Fitting a nanobody to a leucine-rich repeat protein from Escherichia coli

The site on this target was a row of strands where small hydroxyl side chains and charged groups lay beside tyrosines and aliphatic residues. The chemical problem was to cover the nonpolar surface without leaving polar groups buried and unpaired. All structures and binding effects here were predicted by computer, and none was measured.

Target sequence: MLPTSQLRPSGTFYSNSAETSAGIKSEITPTQIEEARAIGRLYIKDCDIEYLPQLPNEITSVTIENCNNLTTLTGLPVNTQNLSVINCEKLQITDIPSTVKIYILN

Starting nanobody: QVQLVETGGGLVQAGGSLRLSCATSGFTSDFWIGGWYRQAPGKERELVASITFSGSKNYADSVKGRFTISRDNAKNTISLEMNSLKPDDTAVYYCNIVDLDRNNEENWGQGTQVTVSS

A model of the two together, with the target as the first chain:
């Protein structure tokens, strides 16, 4: 029987695949979007996007870390249940449904 | 049940050092944010330092360069190394851990007193 930790999706798409010498990404790729759709979780770290791309409705948990050019969450998946924002200097968190559990750490 | 226990607080003279430890048990999520907060009498609780599951660290401006947060996954501890302590650092220090996969559930310790005498 496999350990429970091996059965959980790793879910850390951008922190592991995003590490370049500069550590900054300019986009969220279609492959990364499909992986997020499949596990229901999107994690974006160290990305210089200014806005979210179109995202699948299967995503219910969104974590955004150190994305200092992101200004709005327009495009947040409509079925989002959990939103966590870590160190995003320009991000304005407005117009988010009251059903979303929001955690902000700056 | 998740439990957090802080140790390492106490009385120290200005310029001294302390190391706080937060033992976590019963926490199984791979997606979390750990933090140390403090609350002085008559003040609101404030973030001191944070560390994420990815290893990213953040510090309050008042402690940058003096405090270091770390995580030991083998011991399930979140530690705060505090150097060059000032009387203004006197507070009750609380650790927490937030489960990013379980509705951002916040789990808090009971706190440990740090007193810095001049």
């Amino acid at each position: 029987m496999l350990p429970t930790s091996q059965l959980r999706p790793s879910g850390t798409f951008y922190s592991n695949s995003a590490e370049t010498s500069a550590g900054i990404k300019s986009e969220i790729t279609p492959t990364q979007i499909e992986e997020a759709r499949a596990i229901g979780r999107l994690y974006i770290k160290d990305c210089d996007i200014e806005y979210l791309p179109q995202l699948p409705n299967e995503i219910t948990s969104v974590t955004i870390e150190n994305c200092n050019n992101l200004t709005t969450l327009t495009g947040l998946p409509v079925n989002t249940q959990n939103l966590s924002v870590i160190n995003c200097e320009k991000l304005q968190i407005t117009d988010i449904p009251s059903t979303v559990k929001i955690y902000i750490l700056n | 049940q998740v439990q957090l226990v802080e140790t390492g607080g106490g009385l120290v003279q200005a310029g001294g050092s302390l190391r706080l430890s937060c033992a976590t048990s019963g926490f199984t999520s791979d997606f979390w944010i750990g933090g140390w907060y403090r609350q002085a009498p008559g003040k609101e609780r404030e973030l001191v330092a944070s560390i994420t599951f990815s290893g990213s660290k953040n510090y309050a401006d008042s402690v940058k360069g003096r405090f270091t947060i770390s995580r030991d996954n083998a011991k399930n501890t979140i530690s705060l190394e505090m150097n060059s302590l000032k009387p203004d650092d006197t507070a009750v220090y609380y650790c927490n851990i937030v489960d990013l996969d379980r509705n951002n559930e916040e789990n808090w310790g009971q706190g440990t007193q740090v007193t810095v005498s001049s």

Numbering runs sequentially along each chain, with no antibody scheme. Every mutant was made from the best design so far, which I call the template, and mutated positions are always the binder's.

The first mutant was S to G at position 29, a CDR1 residue with no steady target contact. Applied to this binder, it was predicted to be about neutral. The pose shifted, but glycine found no partner either, and the template stayed.

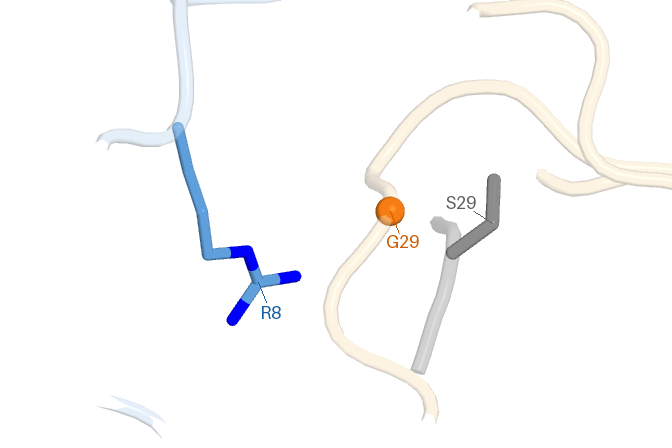
S to G at position 29 near target R8, with the old side chain gray, the new one orange and target residues blue. Each close-up shows one of several predicted models, with close polar atoms joined by dashes; the description keeps to bonds found in a majority of the models.

Next came N to P at position 103 and N to F at 104, in CDR3. Binder N103 had rested on target K101, while N104 had hydrogen-bonded to target S84 and the backbone of L83 and K101. After these mutations, the binder showed a predicted loss in affinity. No reliable pose emerged, perhaps because neither new side chain could supply such bonds.

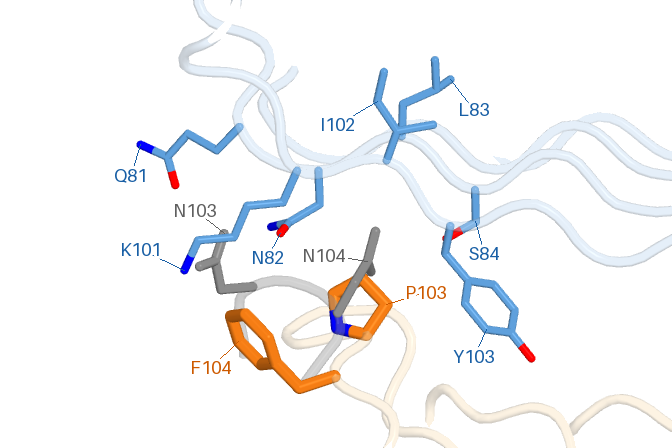
N to P at 103 and N to F at 104, with target L83, S84 and K101.

T to I at position 52 in CDR2 was paired with L to F at 100 in CDR3. The threonine had packed against target I86, and the leucine had grazed S61, T63 and S84. The pair helped predicted binding and became the template. In a shifted pose, I52 made only light contact, while F100 lay on target T63, S84 and Y103 and hydrogen-bonded through its backbone to S61 and N82. A flat ring plausibly suited those short side chains.

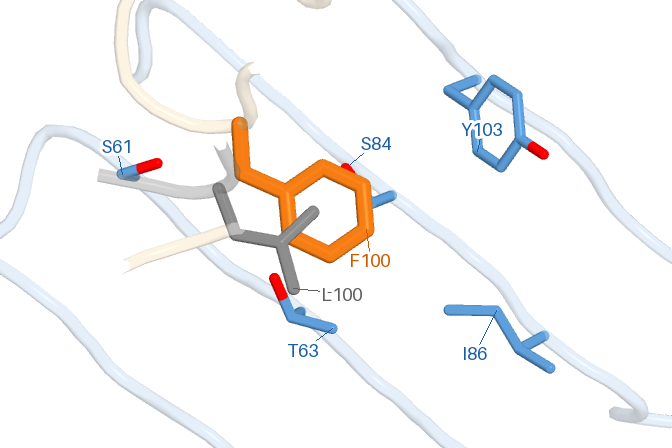
L to F at 100, with target T63, S84 and Y103.

Another mutant combined F to P at position 31, N to F at 103 and E to L at 106. F31 had covered target R41, S61 and T63, binder N103 had contacted N82 and K101, and E106 had brushed target Y103. The set was predicted to be highly detrimental. With no dependable pose, the cause was unclear, though proline would have removed a broad contact surface.

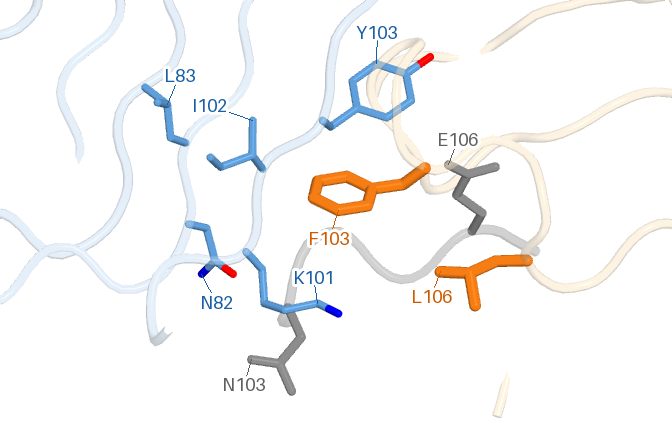
N to F at 103 and E to L at 106, laid onto the template's pose, with target N82, K101 and Y103.

F to V at position 100 came with D to S at 101. These replaced the ring on target T63, S84 and Y103 and an aspartate that formed a salt bridge with target R41 and a hydrogen bond with S61. Predicted affinity fell sharply. The complex could not be modelled confidently, probably because packing and charge pairing went together.

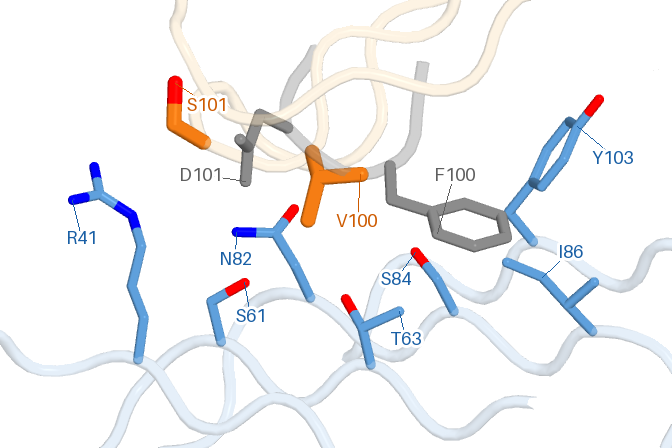
F to V at 100 and D to S at 101, with target R41, S61 and T63.

F to L at position 100 was then tried alone, swapping out that same ring. It hindered predicted binding. Leucine kept only the backbone bond to target S61, and new packing of binder I52 on target Y43 did not compensate. This suggested that the ring itself mattered.

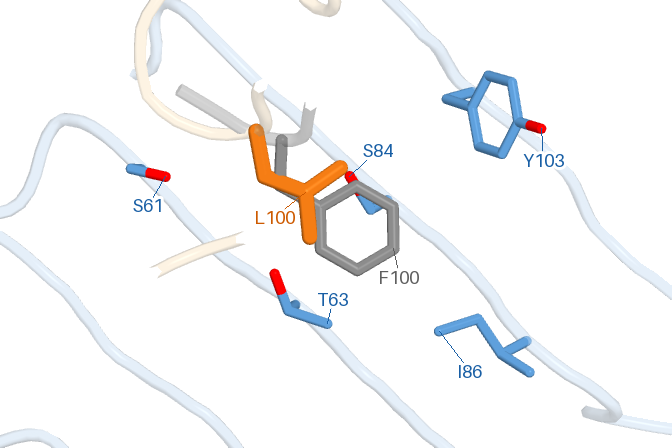
F to L at 100, with target S61, T63 and Y103.

S to T at position 56 altered a CDR2 hydroxyl that hydrogen-bonded to target E65. On this template, it was predicted to be detrimental. Threonine only skimmed target K45 and E65, so its methyl may have misaligned the hydroxyl in this pose.

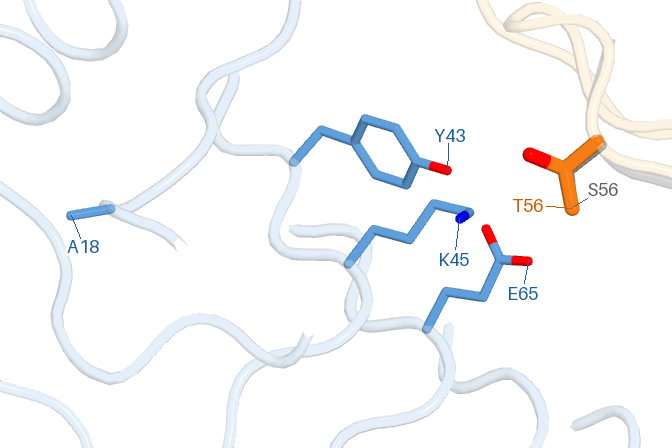
S to T at 56, with target K45 and E65.

S to Y at position 54, D to T at 101 and R to H at 102 came together. S54 had hydrogen-bonded to target Y43, D101 had paired with R41, and R102 had grazed N82. The binder showed a large predicted loss. Y54 spread over target R8, P9, Y14 and Y43, and binder D30 picked up R41, but the original bonds from 54 and 101 were gone. The added packing apparently could not replace them.

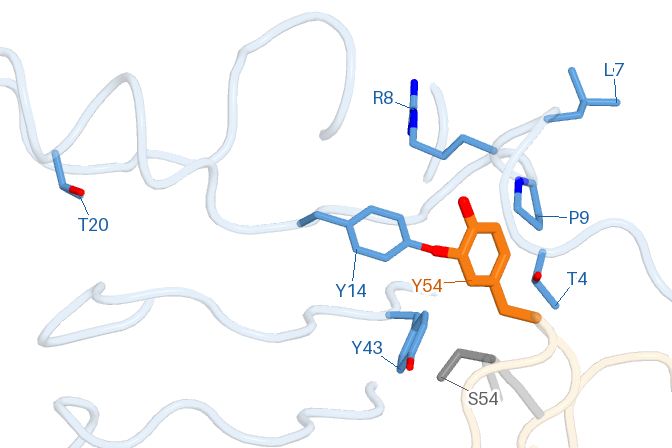
S to Y at 54, with target R8, P9, Y14 and Y43.

I to K at position 52 accompanied G to E at 55. The isoleucine had lightly touched target Y43, T63, E65 and I86, and the glycine had no steady partner. The pair badly hindered predicted binding. No trustworthy pose resulted, and long charged side chains may have fitted poorly in this CDR2 turn.

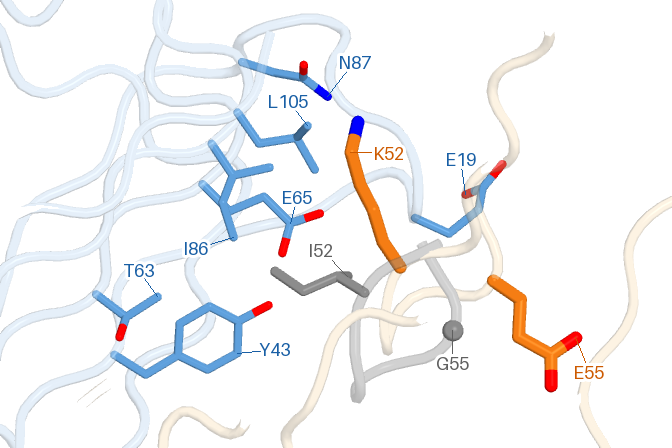
I to K at 52 and G to E at 55, with target Y43, E65 and I86.

S to T at position 56 and F to L at 100 were then combined, affecting the bond to target E65 and the packing on T63, S84 and Y103. This was predicted to be strongly detrimental. Each alone had left a modelled interface, but together they gave no convincing one, as if the losses compounded.

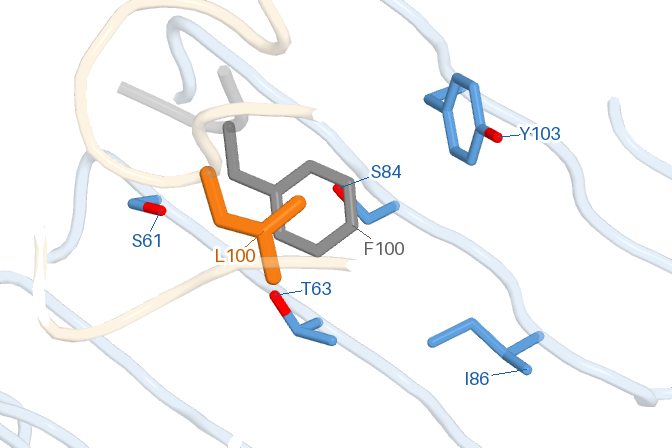
F to L at 100, with target T63, S84 and Y103.

The next mutant had F to Y at position 31, S to V at 50 and E to S at 106. F31 had packed on target R41, S61 and T63, while S50 and E106 had just reached target L105 and Y103, respectively. Predicted affinity dropped. Y31 hydrogen-bonded to target T63 and V50 packed on L105, but the pose moved and binder F100 lost its backbone bonds and its T63 contact. That disturbance likely outweighed the gains.

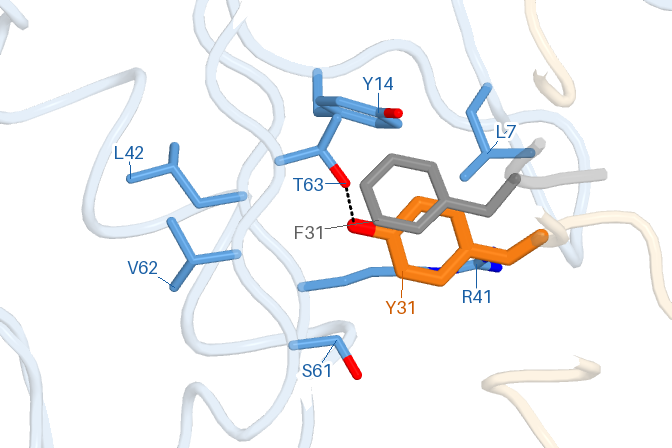
F to Y at 31, with target R41, S61 and T63.

S to Q at position 54, V to A at 98 and N to D at 103 changed residues that had contacted target Y43, target Y103, and target N82 and K101, respectively. The trio greatly hindered predicted binding. The pose was too uncertain to assign blame.

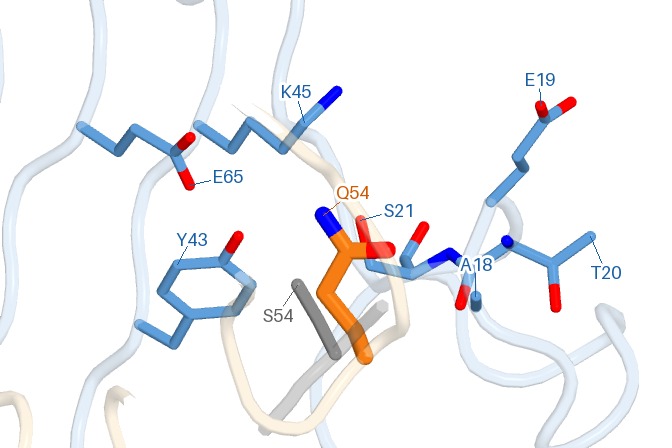
S to Q at 54, laid onto the template's pose, with target Y43, K45 and E65.

S to N at position 54 joined N to M at 104. The serine had bonded to target Y43, and the asparagine to target L83, S84 and K101. The pair was predicted to be very detrimental. No clear pose was found, possibly because hydrogen bonds were disturbed in both loops at once.

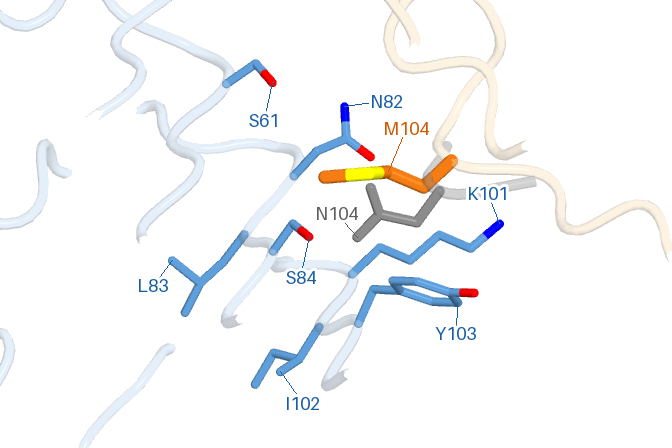
N to M at 104, with target L83, S84 and K101.

S to T at position 56 returned with V to R at 98 in CDR3. S56 had bonded to target E65, and V98 had packed on target Y103. The binder showed a predicted gain in affinity and became the template. T56 still made only glancing contact, R98 lay on target Y103, and in a shifted pose binder N103 took over N104's bonds to target L83 and S84. Since T56 alone had lost ground, the arginine probably drove the gain, its long side chain suiting an aromatic face.

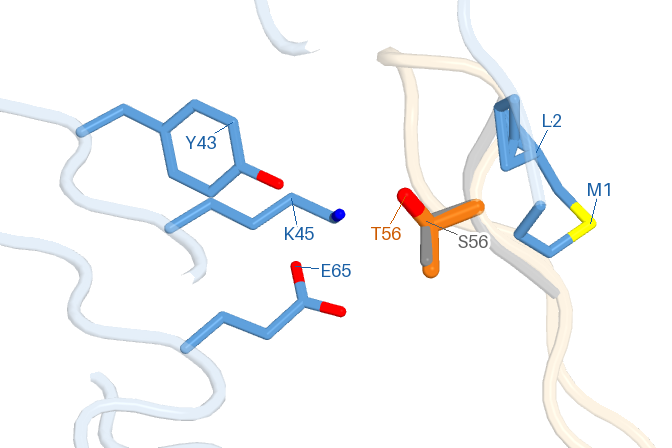
S to T at 56, with the old binder laid onto the new pose, near target K45 and E65.

I to T at position 52, N to L at 103 and N to D at 104 followed. I52 had packed on target E65, binder N103 had bonded to target N82, L83, S84 and K101, and N104 had leaned on K101. The set helped predicted binding and was carried forward. The pose shifted, and L103 kept the backbone bond to target N82 while packing on N82, K101, I102 and Y103. D104 lay against target K101, and T52 made light contact. Nonpolar packing may have replaced the polar bonds, though no mutation was isolated.

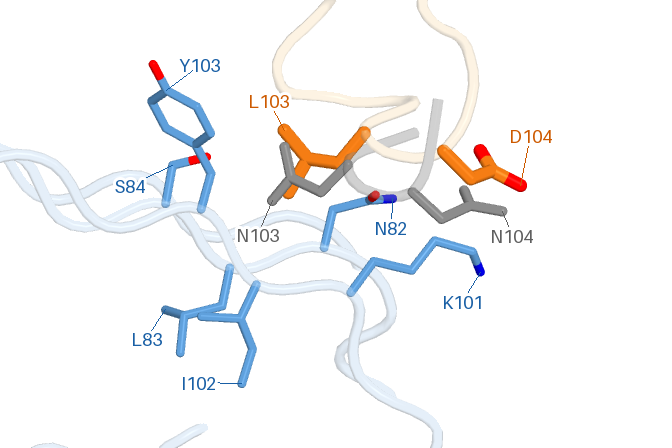
N to L at 103 and N to D at 104, with target N82, K101, I102 and Y103.

D to T at position 101 was tried alone, replacing the partner of target R41 and S61. It was predicted to be severely detrimental. Only the backbone bond to target N82 survived, and binder F31 and F53 lost packing as the pose moved. The carboxylate seemed to anchor the interface.

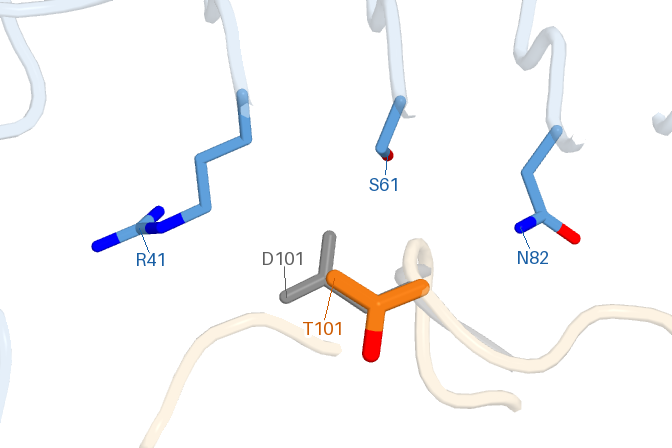
D to T at 101, with target R41, S61 and N82.

T to M at position 28 came with F to Q at 31, both in CDR1. T28 had grazed target M1, and F31 had covered target P9, R41, Y43 and T63. Predicted affinity fell steeply. M28 made only faint contacts, while Q31 kept target R41 and hydrogen-bonded to T63 but left P9 and Y43. Losing the ring's coverage was the likely cost.

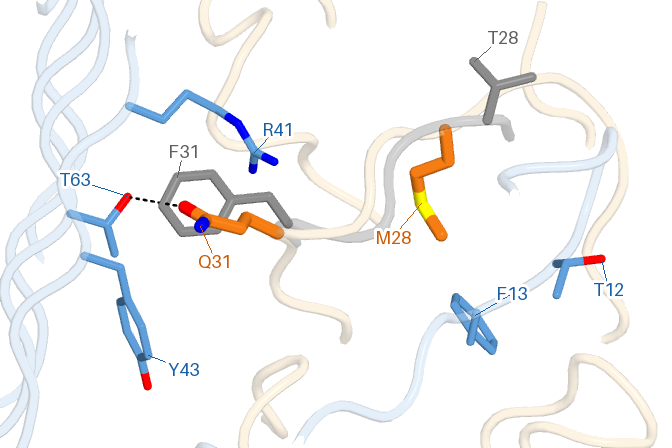
F to Q at 31 and T to M at 28, with the old binder laid onto the new pose, near target R41, Y43 and T63.

G to R at position 34 changed a CDR1 residue with no steady target contact. It helped predicted binding and was kept. The arginine had no steady contact either, so the contacts did not explain the gain.

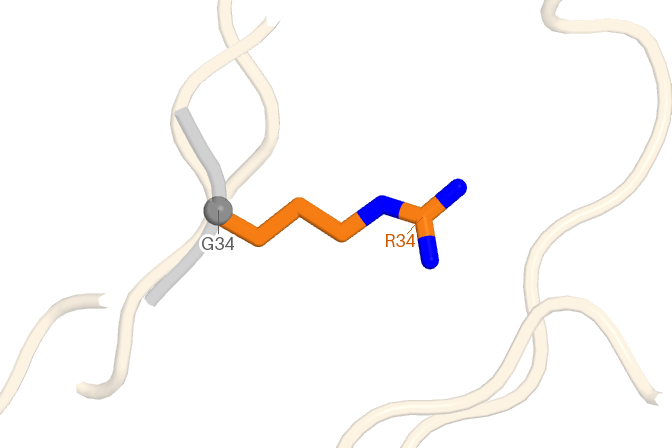
G to R at 34, with no target residue close enough to draw.

That mutant was the overall best, with a confidently modelled interface and far better predicted binding than the start. It carried R34, T56, R98, F100, L103 and D104, with position 52 back to threonine.

Final nanobody: QVQLVETGGGLVQAGGSLRLSCATSGFTSDFWIRGWYRQAPGKERELVASITFSGTKNYADSVKGRFTISRDNAKNTISLEMNSLKPDDTAVYYCNIRDFDRLDEENWGQGTQVTVSS

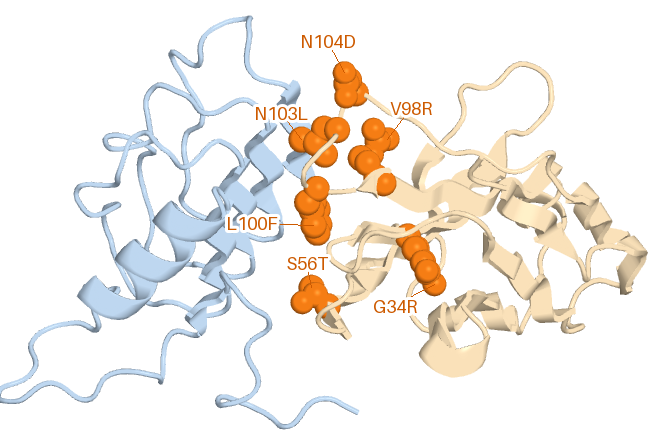
The final complex, with the target pale blue, the binder pale orange and side chains that differ from the start as orange spheres.

The predictions favored an aspartate at binder 101 against target R41 and S61, flanked by phenylalanines at 31, over target R41, Y43 and T63, and at 100, over T63, S84 and I86. They favored small hydroxyl residues at binder 52, 54 and 56, which all hydrogen-bonded to target E65 in the final model, and arginine at 98 on target Y103. Leucine at 103 and aspartate at 104 were favored as part of a set, beside target K101, and arginine at 34 for unexplained reasons. The clearest things to avoid were removing the charge at 101 and shrinking the ring at 100. Replacing F31 or enlarging S54 also fared badly, though only ever alongside other mutations.